Two cysteines, side by side in a flexible loop, mark the site discussed here. They belong to a plant cytochrome c oxidase copper chaperone, a small protein that helps deliver copper for the assembly of the respiratory enzyme. The binder is a nanobody, a single antibody domain that reaches its target mainly through three loops, CDR1 to CDR3. Every structure and every binding outcome described below is computed, not measured.

Target sequence: MGNSTSVKTEASDSAEQPAAPAPAPETKPKKKICCACPDTKKLRDDCIVQNGEDACGKFIEAHLQCLRAEGFNV

Starting nanobody: QVQLQESGGGLVQAGGSLRLSCAGSGRTEDASAFAWFRQAPGKEREFVSSIDVRPPFTVYRDSVKGRFTIARDNAANAVYLQMNSLKPEDTAVYYCAADFEDEEDDYWGQGTQVTVSS

Here is the predicted structure of the unmutated complex.
């Protein structure tokens, strides 16, 4: 009985599929800006809740810097 | 159930203004944030602005800062986007979205067309 191990010729059957997620505009969930950088977002939000937005400029800027590092044009 | 409906789009000359509205119904009062996105033909949908609900806070795409203002009216259950100093590159279909922290997918409206002519 031939072993179906004809070995996965998947190497080629993979057709370059390992080429990472080649399809650029694929169905992958986009990273939501509301949820990116959760650590800096929490610090910003905690400060705003406790002290008001006007007192939290440093935390606001830190969160914006993290968003920019994630690729958001903000 | 969440329902969002955009309105206020239209044709405007460069330098003009439009105000978009997003009327929400259903459980939209439970949303954690609302946002505006836009998509021009042949391009990927892109973020324009967002407003967090608790605590309230706004974020803008760099290219619209100082020209666009997002606002939320809790009593009307509505979100607005005031767009001033419009440019032809702002031409797109604008979508309103609602985000819930306990759900991965956003809820989207049908879109409203904004066309800026020079």

Numbering is sequential along each chain. The paired cysteines are the target's Cys34 and Cys35. Beside them lie Lys32, which is positively charged, and Ile33, which is greasy. The neighboring helices offer a mixed surface: Lys41, Arg44, Asp45 and Glu53 carry charge, while Ile48, Val49, Ile60, Leu64 and Leu67 are hydrophobic. Asn73 and Val74, at the chain's end, complete the site.

In the starting model, CDR2 covers much of the helical surface. The binder's Asp52 forms a salt bridge with the target's Arg44, Pro55 sits against Asp45, Ile48 and Val49, and Phe57 covers Arg44, Ile48, Glu53 and Ile60. Val59 meets Val74, as does the framework residue Phe47, which also touches Ile33. CDR3 lies near Lys32 and Cys34, with Asp99 and Asp106 both forming salt bridges to that lysine. This design is the first baseline.

## Variant 1: S32D + V59I

The double variant is predicted to bind more tightly than the baseline, so both substitutions are carried forward. In CDR1, residue 32 has no steady target contact as either serine or aspartate. In CDR2, Ile59 keeps the contact Val59 made with the target's Val74, and its extra bulk may cover that greasy surface better. In CDR3, Glu101 gains a salt bridge with the target's Lys41. The two substitutions were made together, so neither can be credited alone.

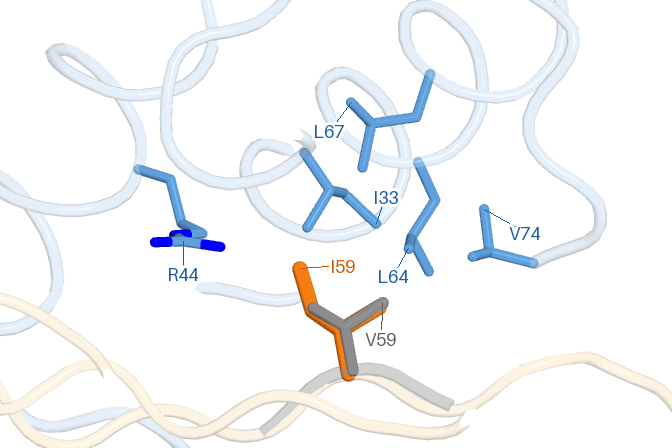
Close-up of V59I, with the old side chain in gray, the new one in orange, and target residues Ile33, Arg44, Leu64, Leu67 and Val74 in blue. These views use one predicted model apiece and draw its polar contacts as dashes; the discussion ignores those that don't recur across predictions.

## Variant 2: I59R

This substitution is far inferior by the score, and the baseline stands. Ile59 rests on the target's Val74 near the end of CDR2. With arginine there, the model yields no placement reliable enough to read new contacts. A likely reason is that a charged side chain is poorly suited to a spot where the existing contact is hydrophobic.

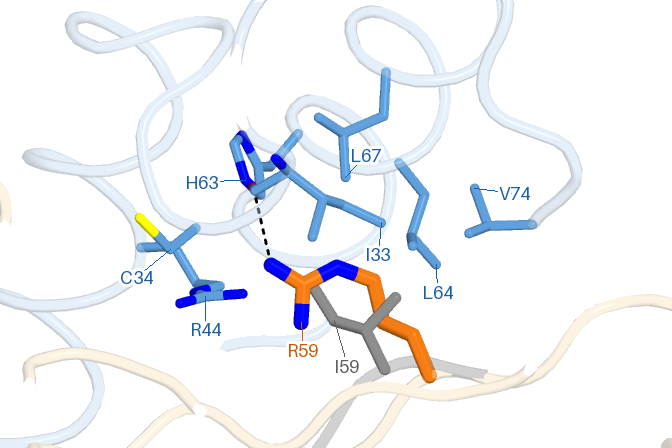
Close-up of I59R near the target's Ile33, Cys34, Arg44, His63, Leu64, Leu67 and Val74.

## Variant 3: E104W

Computed binding is essentially unchanged, and the baseline is kept. Glu104, in CDR3, makes only slight contact with the target's Lys32, and Trp104 does the same. Exchanging an acid for a large aromatic ring is a drastic chemical change, but this position probably sits too near the edge of the interface for it to matter much.

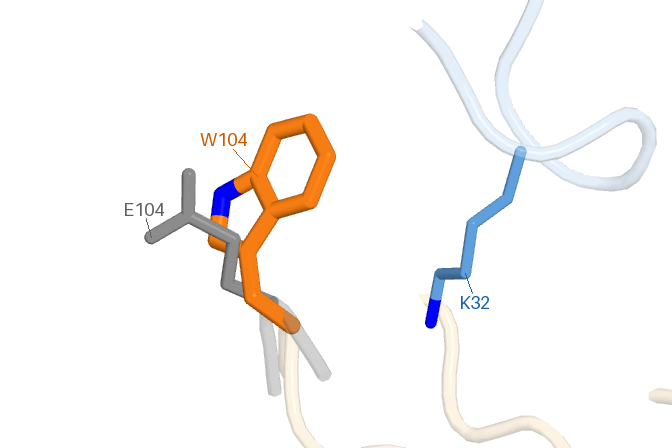
Close-up of E104W beside the target's Lys32.

## Variant 4: P55K + D99H

Together, these substitutions are predicted to bind much more weakly, and neither is retained. In the baseline, Pro55 of CDR2 sits against the target's Asp45, Ile48 and Val49, while Asp99 of CDR3 pairs with Lys32 and touches Cys34. The variant has no dependable pose, so its own contacts remain unknown. Losing the negative charge opposite Lys32 may contribute, but this pair cannot show how much of the drop belongs to either position.

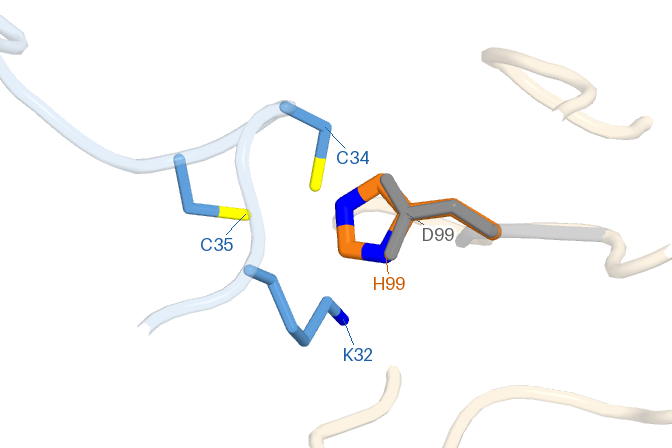
Close-up of D99H, with the variant laid onto the earlier design's pose, near the target's Lys32, Cys34 and Cys35.

## Variant 5: P55R

By the score, this variant is far inferior to the baseline, which remains in place. Pro55 is a compact residue against the target's Asp45, Ile48 and Val49. Arginine could in principle attract Asp45, yet the model finds no convincing arrangement for it. The long side chain may simply be too large for the space proline fills.

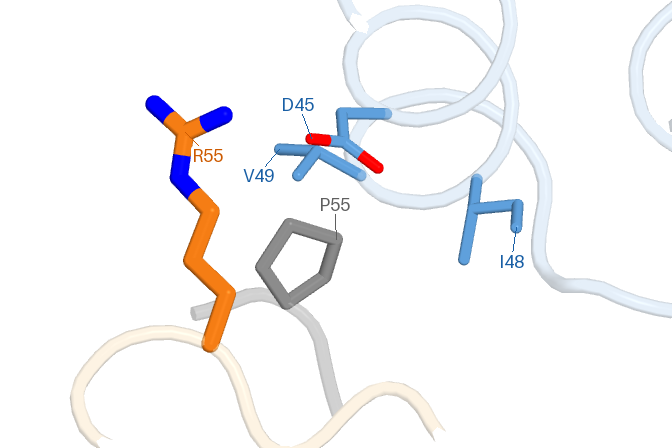
Close-up of P55R near the target's Asp45, Ile48 and Val49.

## Variant 6: F57Y

The variant is predicted to bind more weakly, and the baseline keeps its phenylalanine. Phe57 lies in CDR2 across the target's Arg44, Ile48, Glu53 and Ile60, and Tyr57 touches the same four residues. The contact pattern therefore does not account for the drop. Tyrosine keeps the aromatic ring but adds a polar hydroxyl group, which may be unwelcome in this partly greasy patch.

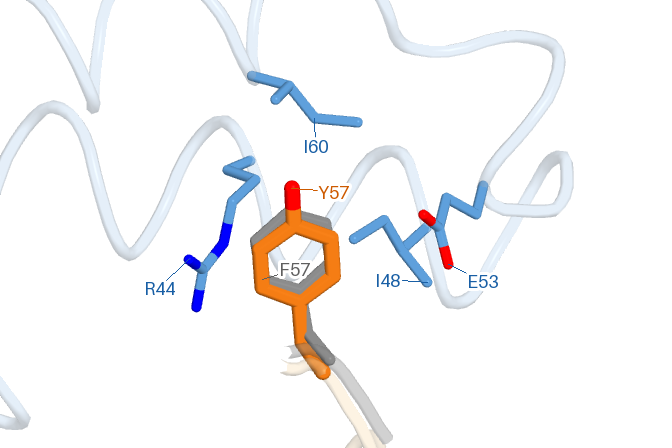
Close-up of F57Y near the target's Arg44, Ile48, Glu53 and Ile60.

## Variant 7: P55F

Here the score falls far below the baseline, which is unchanged. Phenylalanine is hydrophobic, as are the target's Ile48 and Val49, which Pro55 contacts along with Asp45. Even so, no trustworthy pose emerges. Since the chemistry is broadly compatible, the size of the aromatic ring is the more likely problem.

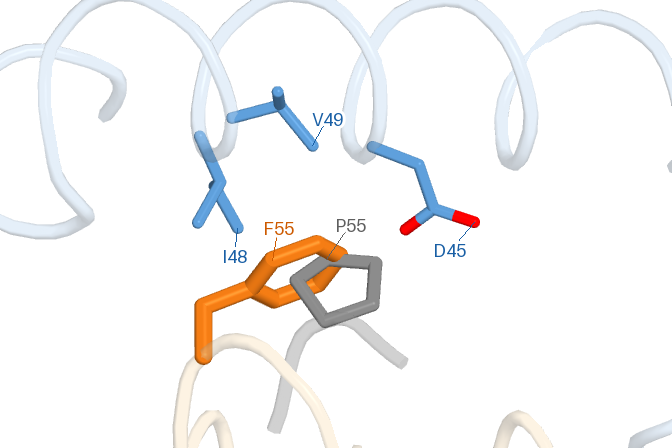
Close-up of P55F near the target's Asp45, Ile48 and Val49.

## Variant 8: P55V

This substitution is inferior by the score, plainly but not drastically, and proline stays. Val55 is close to proline in size and still meets the target's Asp45, Ile48 and Val49. Elsewhere, the framework residue Asp62 loses its contact with Val74. Contacts at position 55 itself do not explain why valine does less well.

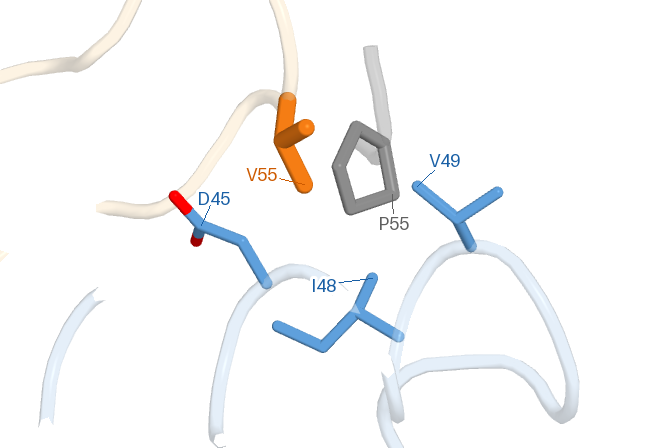
Close-up of P55V near the target's Asp45, Ile48 and Val49.

## Variant 9: P55Y

Tyrosine at this position is predicted to bind much more weakly, leaving the baseline as it was. It replaces the small contact Pro55 makes with the target's Asp45, Ile48 and Val49 by a bulky ring with a polar end. The model offers no clear picture of where that ring goes. Excess size is again a reasonable suspicion.

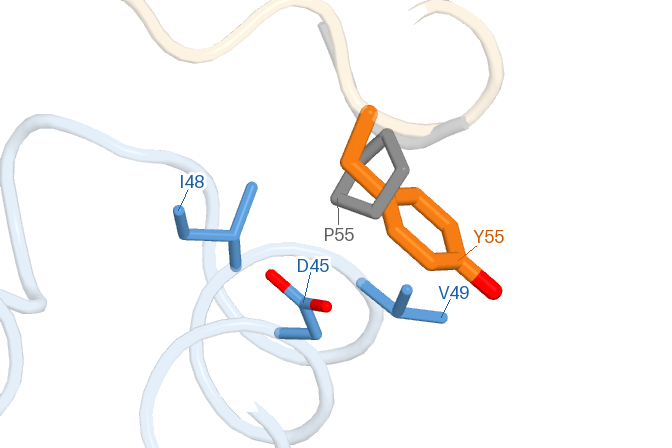
Close-up of P55Y near the target's Asp45, Ile48 and Val49.

## Variant 10: P55A

The alanine variant is far inferior by the score, so Pro55 is retained. Ala55 still touches the target's Asp45 and Ile48 but no longer reaches Val49, as might be expected of a smaller side chain. In CDR3, the binder's Glu101 also comes near Asp45, placing two negative charges close together. The lost coverage may be part of the reason for the drop.

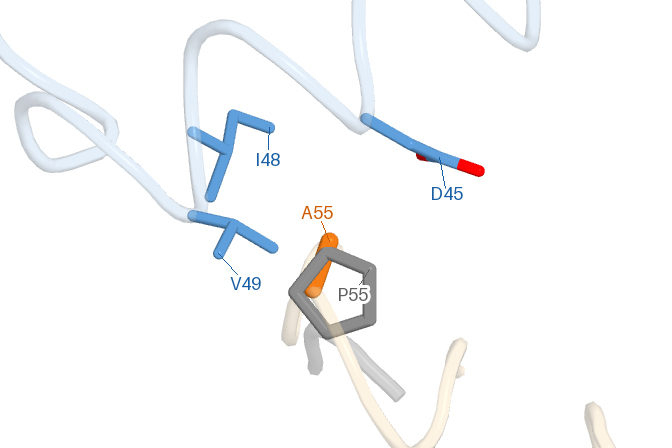
Close-up of P55A near the target's Asp45, Ile48 and Val49.

## Variant 11: F57I

The isoleucine variant is superior by the score and becomes the new baseline. Like Phe57 before it, Ile57 covers the target's Arg44, Ile48, Glu53 and Ile60. Asp62 loses its contact with Val74, while the binder's Lys65 is no longer close to the similarly charged Arg68. A smaller, nonaromatic but still hydrophobic side chain may suit this patch better, although the local contacts alone do not show why.

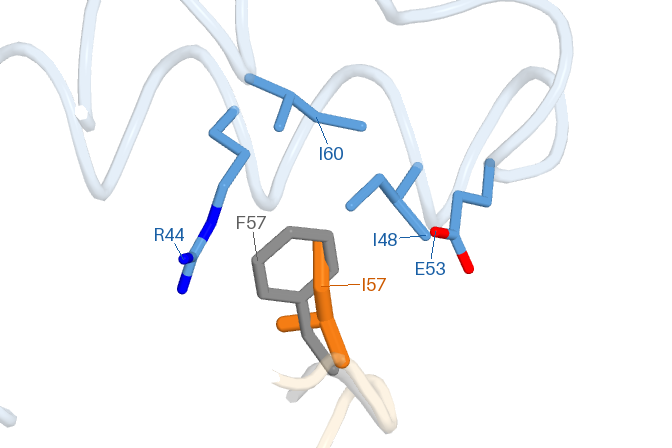
Close-up of F57I near the target's Arg44, Ile48, Glu53 and Ile60.

## Variant 12: A33R + E103D

This pair is predicted to bind much more weakly, and neither substitution is kept. Ala33, in CDR1, lightly touches the target's Cys34. Glu103, in CDR3, hydrogen-bonds to Lys32 through its backbone. No confident model shows what their replacements do. Arginine is far bulkier than alanine and brings a charge, which may disturb the area around the cysteine, but the two effects cannot be separated.

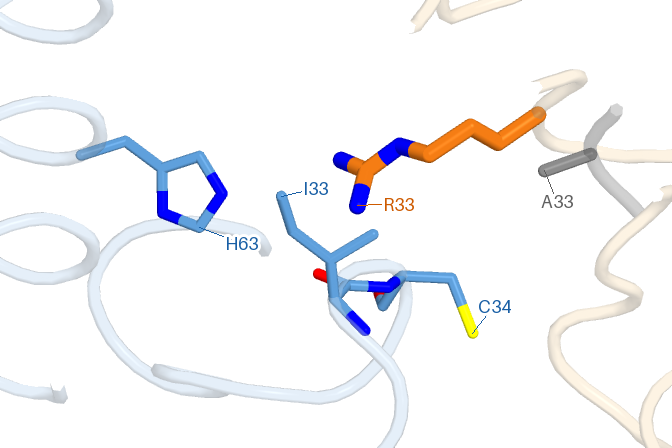
Close-up of A33R near the target's Ile33, Cys34 and His63.

## Variant 13: D52P

Proline here is far inferior by the score, and the baseline keeps Asp52. That CDR2 aspartate forms a salt bridge with the target's Arg44, though it also lies near the like-charged Asp45. Pro52 only grazes Arg44. In CDR3, Asp99 loses its contact and salt bridge with Lys32, while Glu101 gains a contact with Cys35. The drop plausibly reflects the loss of a polar, charged partner for Arg44.

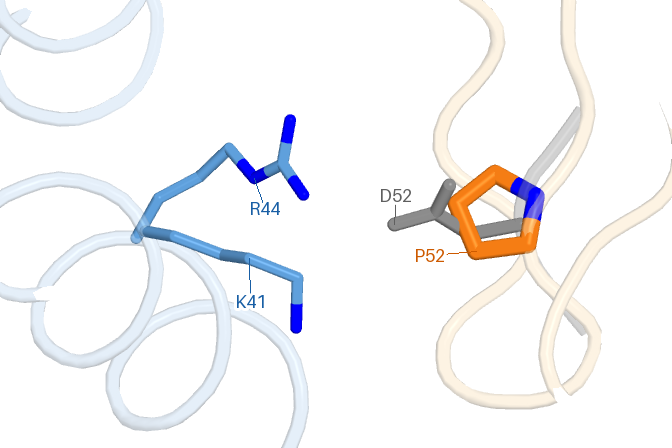
Close-up of D52P near the target's Lys41 and Arg44.

## Variant 14: D52R + I59P

Together, these CDR2 substitutions are predicted to bind much more weakly, so the baseline does not change. Asp52 pairs with the target's Arg44, and Ile59 rests on Val74. The variant's placement is too uncertain for its contacts to be read. Arginine at 52 would bring positive charge toward Lys41 and Arg44, a likely source of repulsion, but the share due to I59P is unknown.

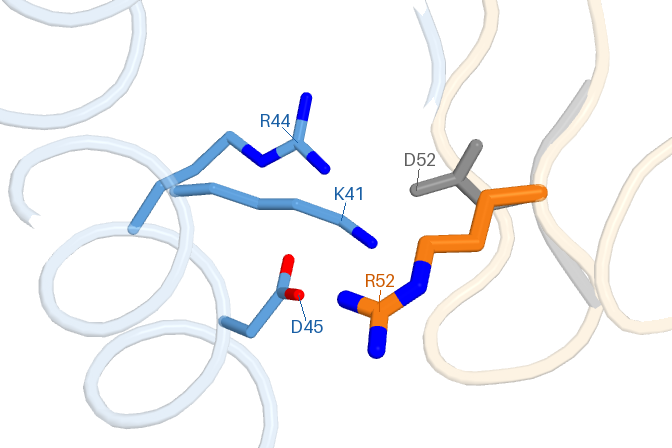
Close-up of D52R, with the variant laid onto the earlier design's pose, near the target's Lys41, Arg44 and Asp45.

## Variant 15: D52Q

Glutamine at position 52 is predicted to bind more tightly, and it joins the baseline. The salt bridge between Asp52 and the target's Arg44 gives way to hydrogen bonds from Gln52 to Lys41, Arg44 and Asp45. A neutral polar side chain probably suits this mixed-charge patch because it avoids aspartate's repulsion with Asp45. Glu101 also gains a contact with Cys35, while Lys65 again lies near the like-charged Arg68.

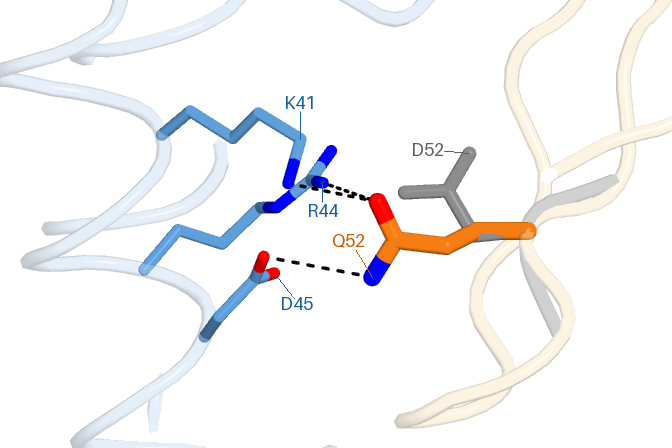
Close-up of D52Q near the target's Lys41, Arg44 and Asp45.

## Variant 16: I59L

The score barely distinguishes this variant from the baseline, which keeps Ile59. Isoleucine rests on the target's Val74, whereas Leu59 turns to Ile33 and Leu67. The framework residue Arg61 also gains a contact with Asn73. Both side chains are hydrophobic and alike in size, which may be why one set of greasy contacts can replace the other at little predicted cost.

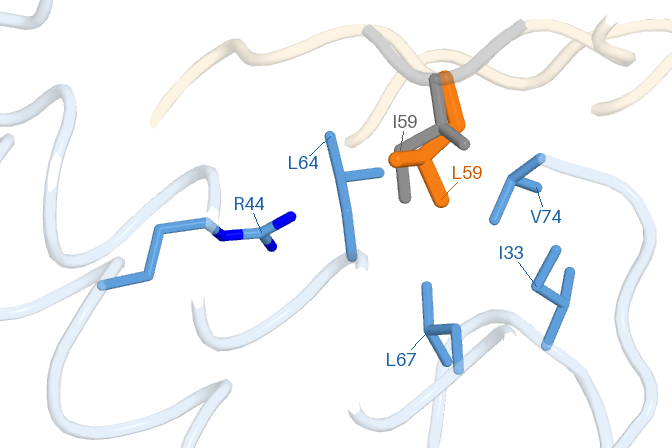
Close-up of I59L near the target's Ile33, Arg44, Leu64, Leu67 and Val74.

## Variant 17: F100W

Tryptophan here is inferior by the score, and Phe100 remains. This CDR3 residue hydrogen-bonds to the target's Lys32 through its backbone, and that bond is present with either side chain. The listed contacts therefore leave the weaker prediction unexplained.

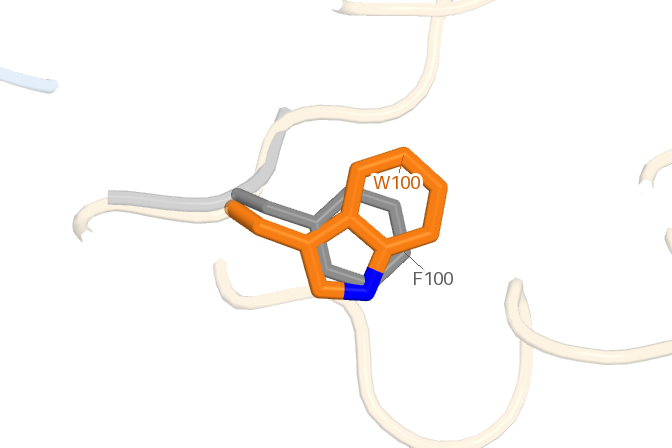
Close-up of F100W, with the old binder laid onto the new pose; no target residue is close enough to be drawn.

## Variant 18: D99L

This CDR3 substitution is superior by the score and is carried forward. In the current baseline, Asp99 touches the target's Cys34 but has no salt bridge with Lys32, and Leu99 keeps the cysteine contact. The whole pose shifts, and Glu101 loses its salt bridge with Lys41. A hydrophobic side chain may suit the surface beside Cys34 better than a charged one, although the shift makes that explanation tentative.

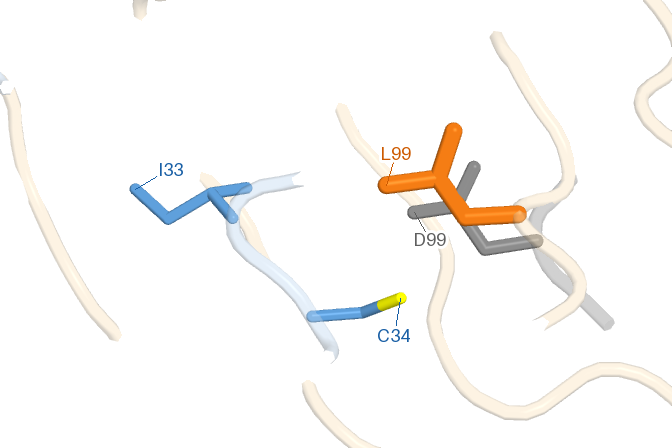
Close-up of D99L, with the old binder laid onto the new pose, near the target's Ile33 and Cys34.

## The overall best design

The best design is the one reached with D99L. It carries S32D, D52Q, F57I, V59I and D99L, and is predicted to bind much more tightly than the starting nanobody. Its modelled interface is confident.

Final nanobody: QVQLQESGGGLVQAGGSLRLSCAGSGRTEDADAFAWFRQAPGKEREFVSSIQVRPPITIYRDSVKGRFTIARDNAANAVYLQMNSLKPEDTAVYYCAALFEDEEDDYWGQGTQVTVSS

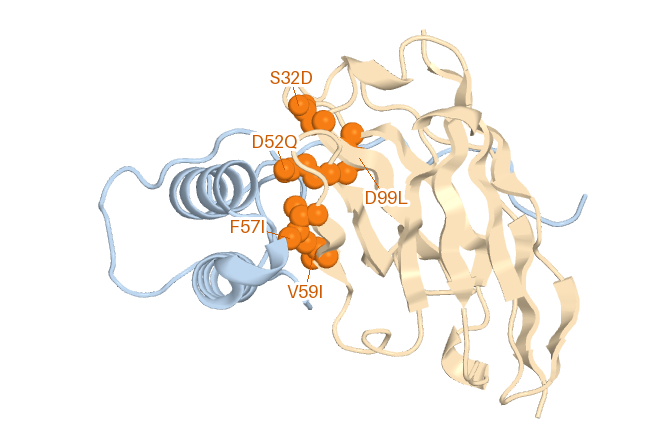
The whole final complex, with the target in pale blue, the binder in pale orange, and the side chains that differ from the start as orange spheres.

## What this target wants from a binder

The predictions favor a CDR2 that matches the helical surface closely. Position 55 calls for a compact side chain against Asp45, Ile48 and Val49. Proline is best among those tried, valine is weaker, and alanine is much weaker, as are the large aromatic residues and arginine. Lysine was tested only alongside D99H, so its own effect is unresolved.

Position 57 favors a hydrophobic, nonaromatic side chain over Arg44, Ile48, Glu53 and Ile60: isoleucine outranks phenylalanine, and tyrosine falls below it. Position 59 also favors a greasy residue. Isoleucine and leucine are nearly equivalent, while arginine is strongly disfavored. The benefit of isoleucine over valine was seen only together with S32D, and proline was tried only with D52R.

Position 52 faces charges of both signs, and neutral, polar glutamine is favored over aspartate. Proline is a poor choice, and arginine is suspect, though it was never tested alone.

In CDR3, leucine at position 99 is favored beside Cys34. Asp106 keeps its salt bridge with Lys32 in the final model, so an acid there looks sensible, although no alternative was tried. Phe100 is preferred to tryptophan for reasons the contacts do not reveal, while position 104 appears tolerant of the one change tested. In the framework, Phe47 still covers Ile33 and Val74 and is worth preserving, though it too was never varied.

Overall, the predictions favor compact hydrophobic side chains over the greasy patches, a neutral polar group among the mixed charges, and an acid near Lys32. They advise against bulk at position 55 and against charge at position 59.